The target is the CI repressor.

Target sequence: MNEACERAKQQAGGPSALAKAIGGVTSQAVSQWQRVPANRVLDVERVSGVSRHELRPDIYGPVGQEAAE

Starting minibinder sequence: QIDPYNPAFGRLLGTIREARLAAMAGDAKRYRRYNNRALRYISRSKKLSHAEKQVGIAMLFEIKAKYAKPSWGEYDPDAPADDDN

Backbone model:
């Protein structure tokens, strides 16, 4: 169970509230997420305030990663 | 960084191209097949850089926004991927 994913659900007001805010997903699907799906990370960040880097560091890099290339 | 010679990135782009072609043709089943395959590959690959994954997600988002219909369904790679299927 991904801790950032669970924190995002709580910060959004629960799986039902998160699903409603994002749209196109059921609260049951959101409740079952073990980690935020790759195509939903930015929506979940926007709604919950939990950083994309915490939600999916495998896609966006670790917390605090900069675009300093 | 984007490496145009990275075979994993080439594979991702090919999968995305198939999803784009299917979406443009209105072929919901084929679109879902390749869209899901691309997203799973992004999630599981250890050979794609973060930049390559982010480009792939952006391309898939554009395809969905331009061509996909709401009735075509939503991708949820983690619910079925945790199954013992």
């Amino acid at each position: 169970m991904n801790e950032a994913c669970e924190r995002a659900k709580q910060q959004a007001g629960g799986p039902s509230a998160l699903a409603k805010a994002i749209g196109g997903v059921t609260s049951q699907a959101v409740s079952q997420w073990q980690r935020v799906p790759a195509n939903r990370v930015l929506d979940v960040e926007r709604v919950s305030g939990v950083s994309r880097h915490e939600l999916r560091p495998d896609i966006y890099g670790p917390v605090g990663q900069e675009a300093a290339e | 960084q984007i490496d145009p010679y990275n075979p994993a990135f080439g594979r991702l782009l090919g999968t995305i191209r198939e999803a784009r072609l299917a979406a443009m043709a209105g072929d919901a089943k084929r679109y879902r097949r390749y869209n899901n395959r691309a997203l799973r590959y992004i999630s599981r690959s250890k050979k794609l850089s973060h930049a390559e994954k982010q480009v792939g997600i952006a391309m898939l988002f554009e395809i969905k926004a331009k061509y996909a219909k709401p009735s075509w369904g939503e991708y949820d790679p983690d619910a079925p991927a945790d199954d013992d299927n």

Every structure here is modeled, and every statement about binding is a prediction drawn from the modeled interface, not a measurement.

The first mutant combines H50N and D78E. In the starting design, which is the initial template, His50 in helix 3 hydrogen-bonds to the backbone of the target's Pro57 and rests against its Ile59 and Gly61, while the loop residue Asp78 forms a salt bridge with target Arg35. The mutant ranks far lower, and the template is kept. The model cannot place this binder reliably. Asparagine may cover less surface than the histidine ring, and glutamate may misplace the charge, but their effects cannot be separated.

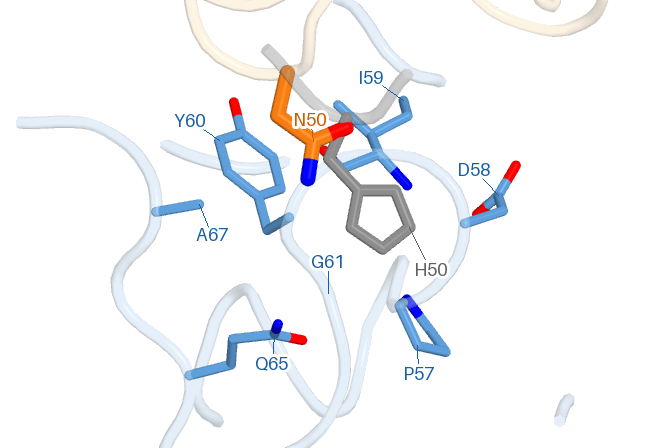
H50N is shown with the old side chain in gray, the new one in orange and target residues, including Pro57, Ile59 and Gly61, in blue. In every panel, a dashed line is a polar contact in that particular model; a bond that most other predictions lack is treated as absent in the text.

Q1W and Q54K are tried together. Binder Gln1 has no stable partner, whereas Gln54 in helix 3 hydrogen-bonds to the backbone of target Ile59 and lies against Tyr60. The pair is predicted to impair binding. No dependable arrangement of the complex emerges. Position 54 is the likelier cause because it lies in the interface, although Q1W cannot be excluded.

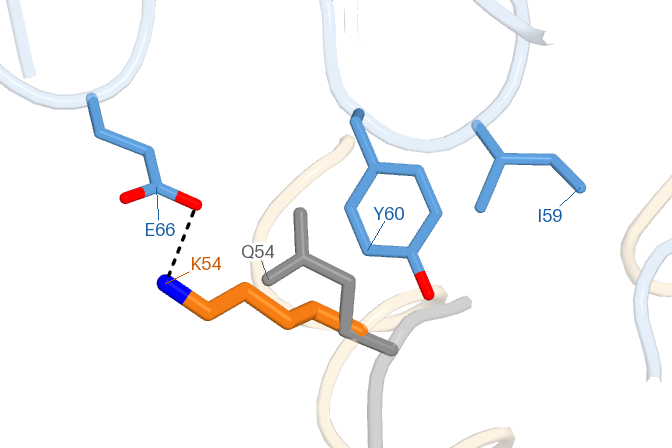
Q54K is shown beside target Ile59, Tyr60 and Glu66.

Y75M replaces a tyrosine in the binder's C-terminal loop that only grazes target Asn39. This mutant comes out ahead in the prediction and becomes the template. Methionine makes similarly faint contact with Asn39, so the contacts do not explain the gain. A flexible side chain may simply be easier to accommodate here than a rigid ring.

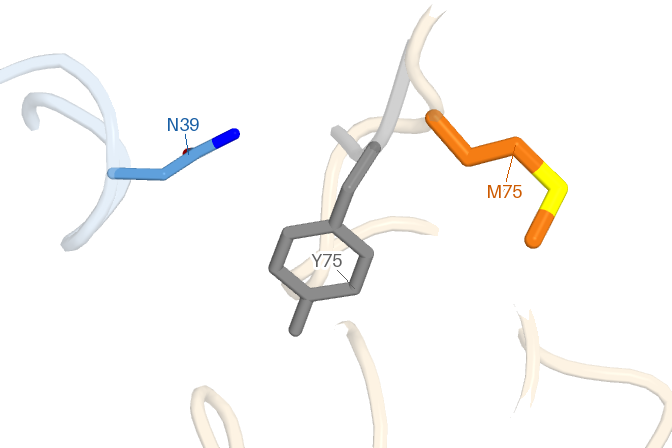
Y75M is shown next to target Asn39.

The next mutant carries L39G and D78F. Leu39 in helix 2 sits against target Ala38 and Asn39, and Asp78 pairs with target Arg35. The combination is computed to be strongly unfavorable and is dropped. Its binding geometry is uncertain. Glycine removes a packing side chain and tends to destabilize helices, while phenylalanine cannot form a salt bridge, so either mutation could be responsible.

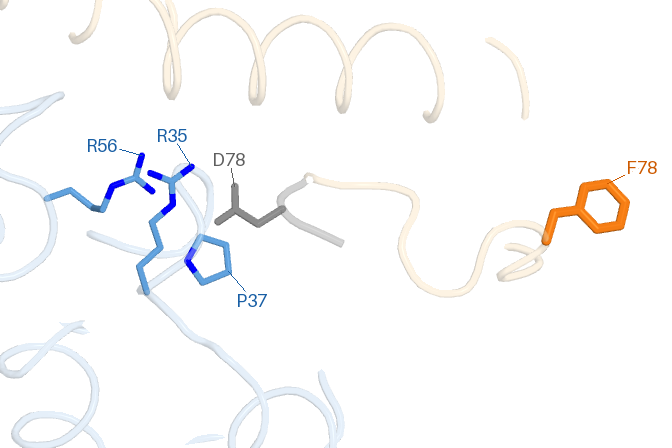
D78F is overlaid on the template's pose near target Arg35, Pro37 and Arg56.

S43D alters a serine in helix 2 that hydrogen-bonds to target Arg56. The mutation is predicted to improve binding and joins Y75M in the template. Asp43 forms salt bridges with target Arg35 and Arg56, nestles against Ala38 and hydrogen-bonds to its backbone, and uses its own backbone to bond to Arg56. Elsewhere, among other adjustments, binder Lys53 gains a salt bridge with target Asp58, and binder Ile42 leaves target Ile59. The likely advantage is a compact negative charge placed between the target's arginines.

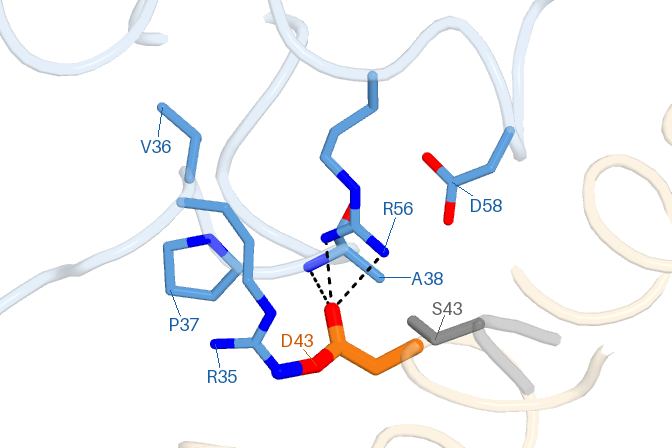
S43D is shown among target Arg35, Ala38, Arg56 and Asp58.

D43Y puts tyrosine in place of this aspartate, which links target Arg35, Arg56 and Ala38. The mutant falls far behind in the prediction, so Asp43 stays. No convincing complex is modeled, probably because tyrosine lacks the charge and brings a large ring into a site suited to a short side chain.

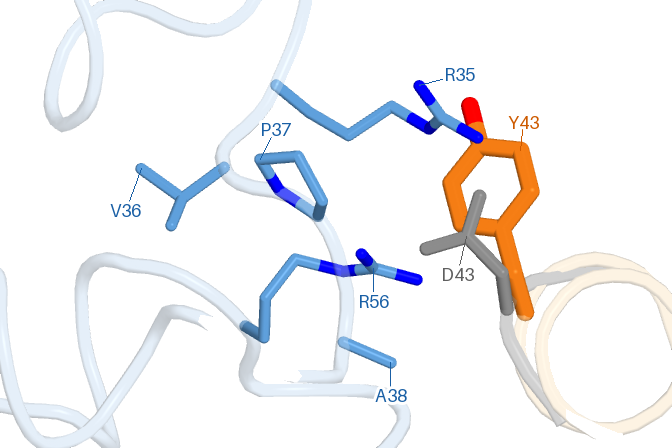
D43Y is superimposed on the template's pose by target Arg35, Ala38 and Arg56.

I57A shortens an isoleucine in helix 3 that lightly brushes target Ala38, Ile59 and Tyr60. It is predicted to impair binding severely. Ala57 touches Ala38, but the binder shifts: its Leu39 and Ile42 gain packing, while Asp43 loses the hydrogen bond to the target Ala38 backbone and its own backbone bond to Arg56. The isoleucine may act as a hydrophobic spacer that holds the helices in position, a role its light contacts would conceal.

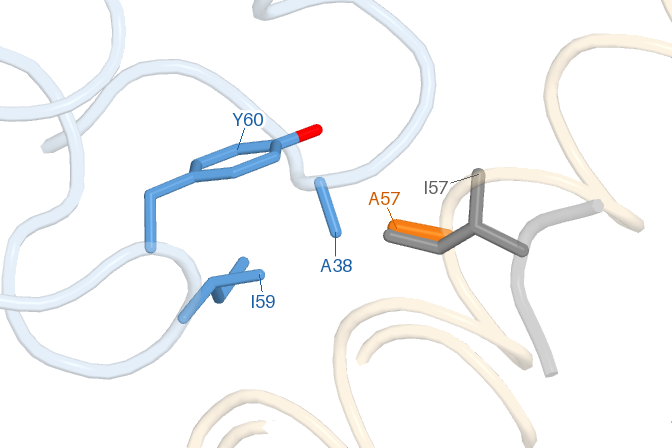
I57A is shown facing target Ala38, Ile59 and Tyr60.

Q54W changes the helix 3 glutamine that bonds to the backbone of target Ile59 and leans on Tyr60. The mutant ranks lower than the template. Tryptophan preserves these contacts and also reaches target Gln65, but binder Lys53 loses its salt bridge with target Asp58. The bulky ring may disturb the neighboring fit enough to outweigh the added packing.

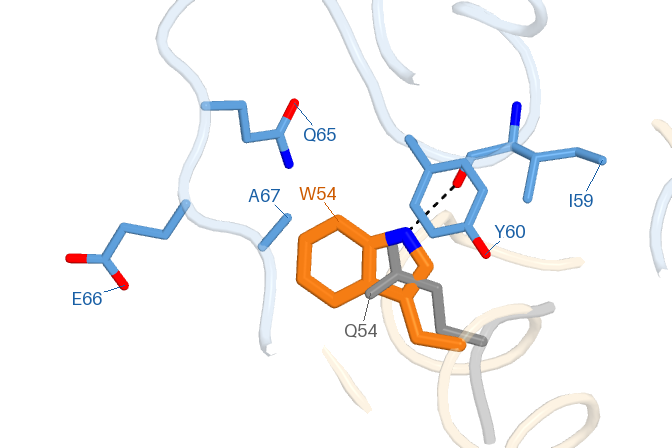
Q54W is shown with target Ile59, Tyr60 and Gln65.

H50P is paired with E74D. His50 bonds to the backbone of target Pro57 and covers Asp58, Ile59 and Gly61, while Glu74 in the binder's loop touches target Gly24 and forms a salt bridge with Arg40. Together the mutations are computed to be unfavorable. Pro50 retains only the packing against Asp58 and Ile59, Asp74 finds no lasting partner, and binder Lys53 loses its bond to the Asp58 backbone. Both may contribute, since proline cannot donate a hydrogen bond and aspartate has less reach than glutamate.

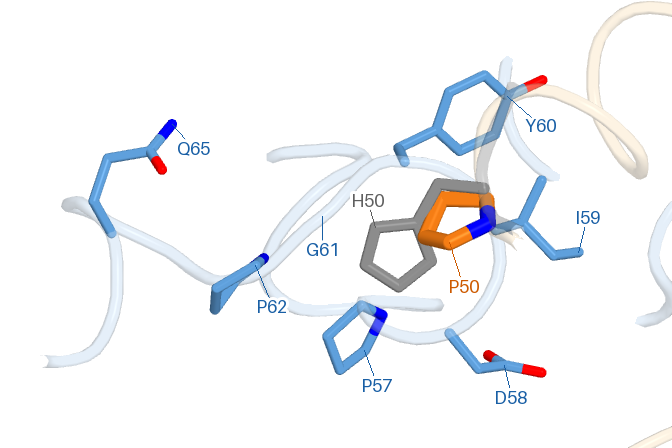
H50P is shown along the target segment from Pro57 to Pro62.

In Q54I, isoleucine replaces the glutamine that engages target Tyr60 and the Ile59 backbone. This mutant comes out behind in the prediction. Ile54 still meets Tyr60 but loses the hydrogen bond, and binder His50 switches from the backbone of target Pro57 to that of Asp58 and Ile59. Since tryptophan keeps the bond and also ranks lower, glutamine's advantage probably combines polarity with a slender shape.

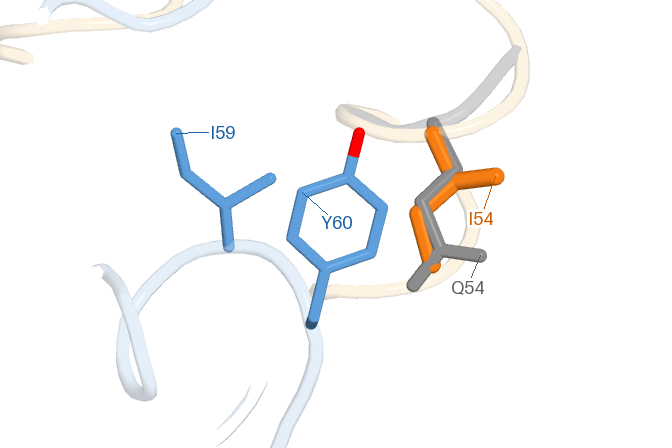
Q54I is shown against target Ile59 and Tyr60.

R44H replaces a helix 2 arginine that lies close to another positive charge, target Arg35. The mutation is predicted to impair binding. His44 removes the apparent repulsion and hydrogen-bonds to Arg35, so the contacts do not account for the result. Histidine's weaker tendency to form helices is one possible cause.

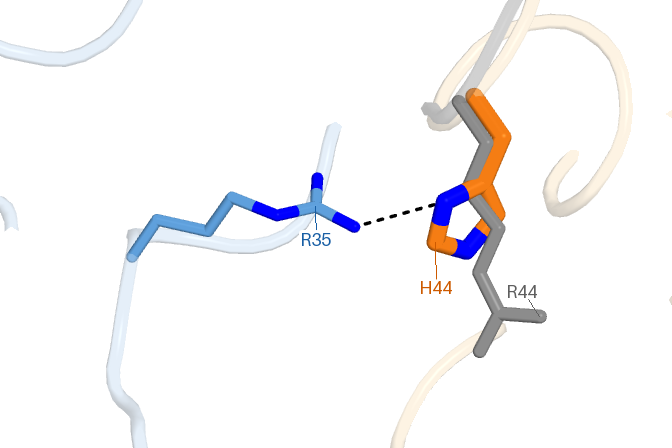
R44H is shown opposite target Arg35.

D43Q substitutes glutamine for the aspartate held between target Arg35 and Arg56 and against Ala38. The mutant ranks far below the template. The model settles on no reliable placement. Glutamine can still form hydrogen bonds but is neutral and longer, which suggests that polarity alone does not satisfy this site.

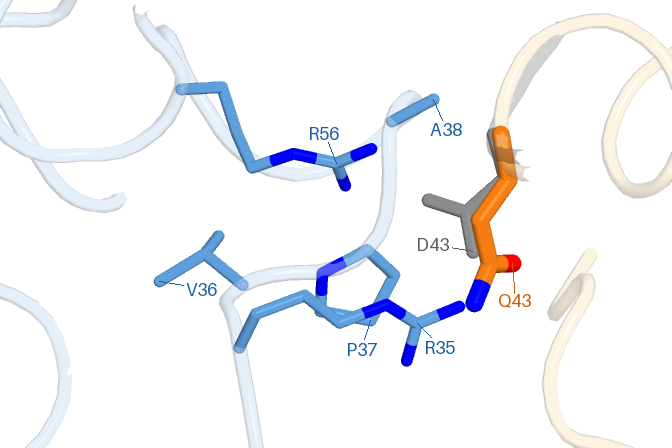
D43Q is laid over the template's pose with target Arg35, Ala38 and Arg56.

E74D is now made alone, at the loop glutamate that contacts target Gly24 and Arg40. It is computed to be unfavorable. Asp74 keeps the charge but has no persistent contact, and hydrogen bonds from binder Met75 to target Asn39 and from binder Asp43 to target Ala38 also disappear. The extra methylene of glutamate seems necessary to reach Arg40, which could explain part of the earlier result with H50P.

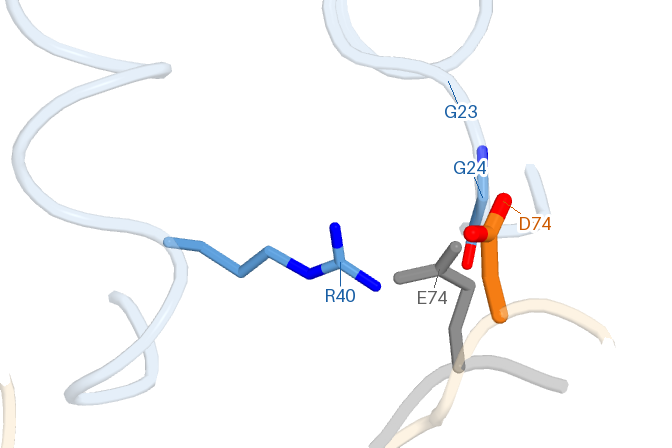
E74D is shown near target Gly23, Gly24 and Arg40.

D43L and K53H change helices 2 and 3 together. Asp43 bridges target Arg35 and Arg56, while Lys53 engages both the charge and the backbone of target Asp58 and lies along Ile59. The prediction puts this mutant far behind. It yields no trustworthy complex. Losing the charge at position 43 is a plausible cause given the single mutants there, and the separate cost of K53H is unknown.

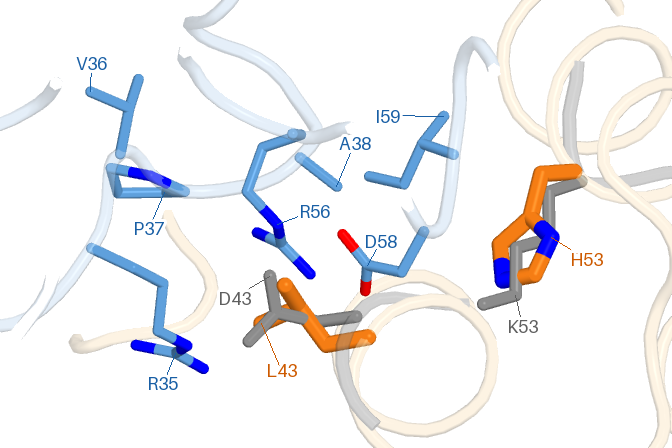
D43L and K53H are overlaid on the template's pose beside target Arg35, Arg56, Asp58 and Ile59.

P77D replaces a proline in the binder's loop that rests on target Pro37. The mutant ranks lower. Asp77 gains a salt bridge with target Arg40, but the binder moves, and its Asp43, Glu74 and Met75 lose interactions with target Ala38, Gly24 and Asn39, respectively. Proline's rigidity probably helps shape the loop, and the new charge pair does not appear to compensate.

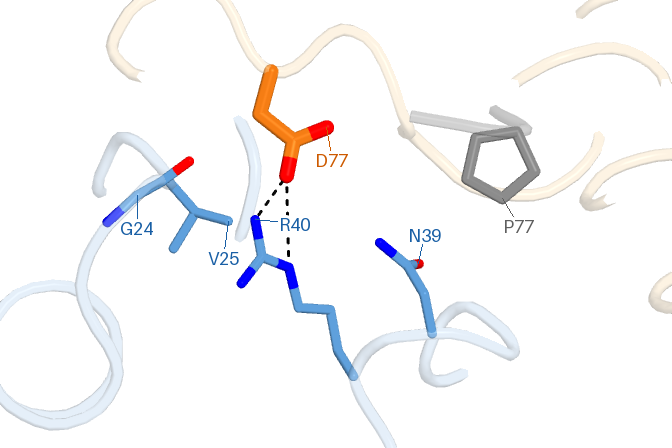
P77D is shown near target Gly24, Asn39 and Arg40, with the old binder laid onto the new pose.

Another mutant combines H50P with M75Y. His50 bonds to the backbone of target Pro57 and contacts Asp58, Ile59 and Gly61, and the backbone of Met75 bonds to target Asn39. The pair is predicted to impair binding. Pro50 touches only Ile59, Tyr75 lies against Asn39 without the hydrogen bond, and binder Asp43 loses its salt bridge with target Arg35. As in the earlier H50P mutant, binder Lys53 releases the Asp58 backbone. This points to a cost of proline, although restoring tyrosine may also matter.

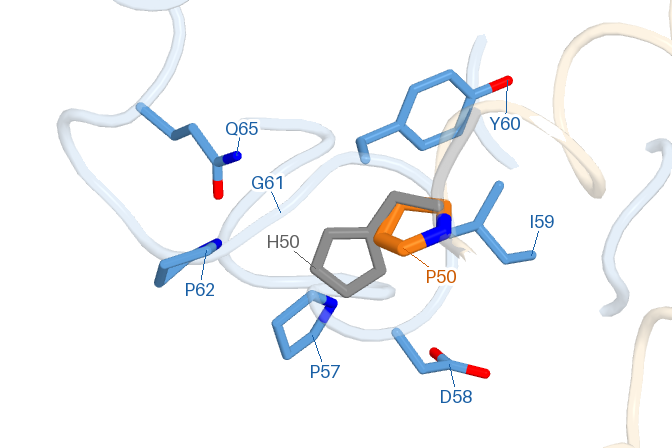
H50P is shown beside target Pro57, Asp58, Ile59 and Gly61.

E74Q converts the glutamate that touches target Gly24 and pairs with Arg40 into its amide. It comes out behind the template in the prediction. Gln74 makes no sustained contact, and the other contacts are unchanged. Taken with E74D, this suggests that the position needs both length and negative charge.

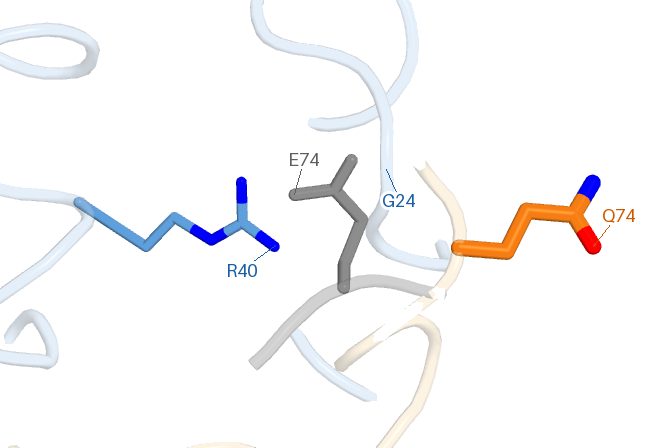
E74Q is shown with target Gly24 and Arg40.

L39W and D78S are introduced together. Leu39 in helix 2 contacts target Asn39, while Asp78 in the loop now only skims target Trp33 and Pro37. The mutant ranks higher and becomes the template. Trp39 spans target Ala38 and Asn39, and Ser78 scarcely reaches Pro37. Some contacts lapse, including the salt bridge from binder Lys53 to target Asp58. Broader packing by the indole ring may outweigh these losses, but neither mutation is tested alone.

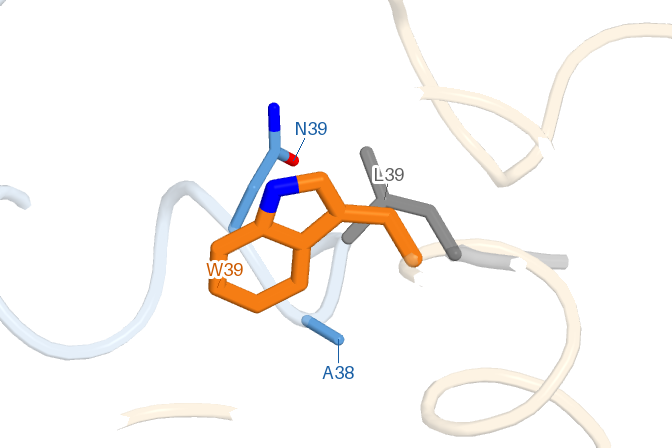
L39W is shown against target Ala38 and Asn39.

D43W and K53V are made on this template, in which Asp43 engages target Arg35, Ala38 and Arg56, and Lys53 bonds to the backbone of target Asp58 and lies against Ile59. The combination is computed to be highly unfavorable and is not retained. No well-defined complex results. Tryptophan probably crowds the arginine site while removing its countercharge, and valine cannot supply lysine's hydrogen bond, though their shares are unresolved.

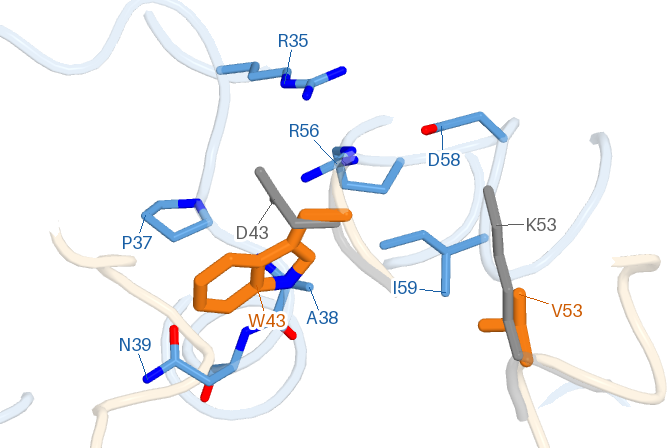
D43W and K53V are superimposed on the template's pose near target Arg35, Ala38, Arg56, Asp58 and Ile59.

The best design overall carries L39W, S43D, Y75M and D78S. It ranks far higher than the starting design, and its interface is predicted with confidence.

Final sequence: QIDPYNPAFGRLLGTIREARLAAMAGDAKRYRRYNNRAWRYIDRSKKLSHAEKQVGIAMLFEIKAKYAKPSWGEMDPSAPADDDN

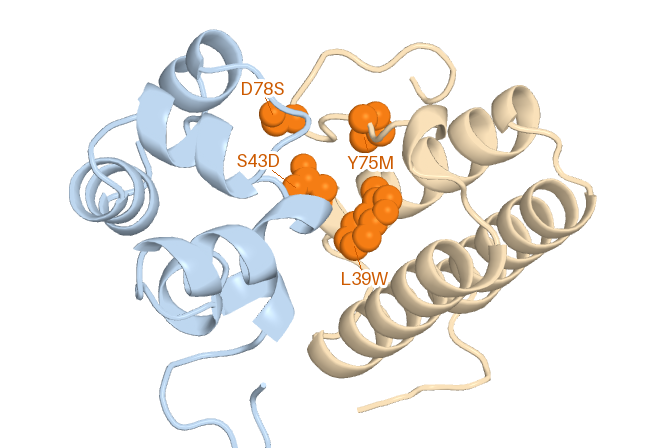
The whole final complex is shown with the target in pale blue, the binder in pale orange and the side chains that differ from the start as orange spheres.

Against this target, the predictions most clearly favor a short acidic side chain at binder position 43, between target Arg35 and Arg56. Every mutant that replaces this aspartate with a larger, neutral residue ranks far lower. In helix 3, they favor His50, Lys53 and Gln54, which hydrogen-bond to the target backbone from Pro57 to Ile59 while packing against that loop, although positions 50 and 53 are changed only in double mutants. The hydrophobic bulk of binder Ile57 appears to support this arrangement.

In the binder's loop, the predictions prefer glutamate at 74 to reach target Arg40, methionine over tyrosine at 75, and proline at 77 against target Pro37 and Asn39. Tryptophan at 39 and serine at 78 are favored as a pair. Binder Phe61 on target Leu42 and binder Asp76 bonded to target Trp33 complete the modeled interface but are untested. The changes to avoid are neutralizing position 43 or 74, shortening 57 or 74, placing a bulky hydrophobic residue at 54, and giving up Arg44 or Pro77 for a new polar contact, since an added contact does not by itself improve predicted binding.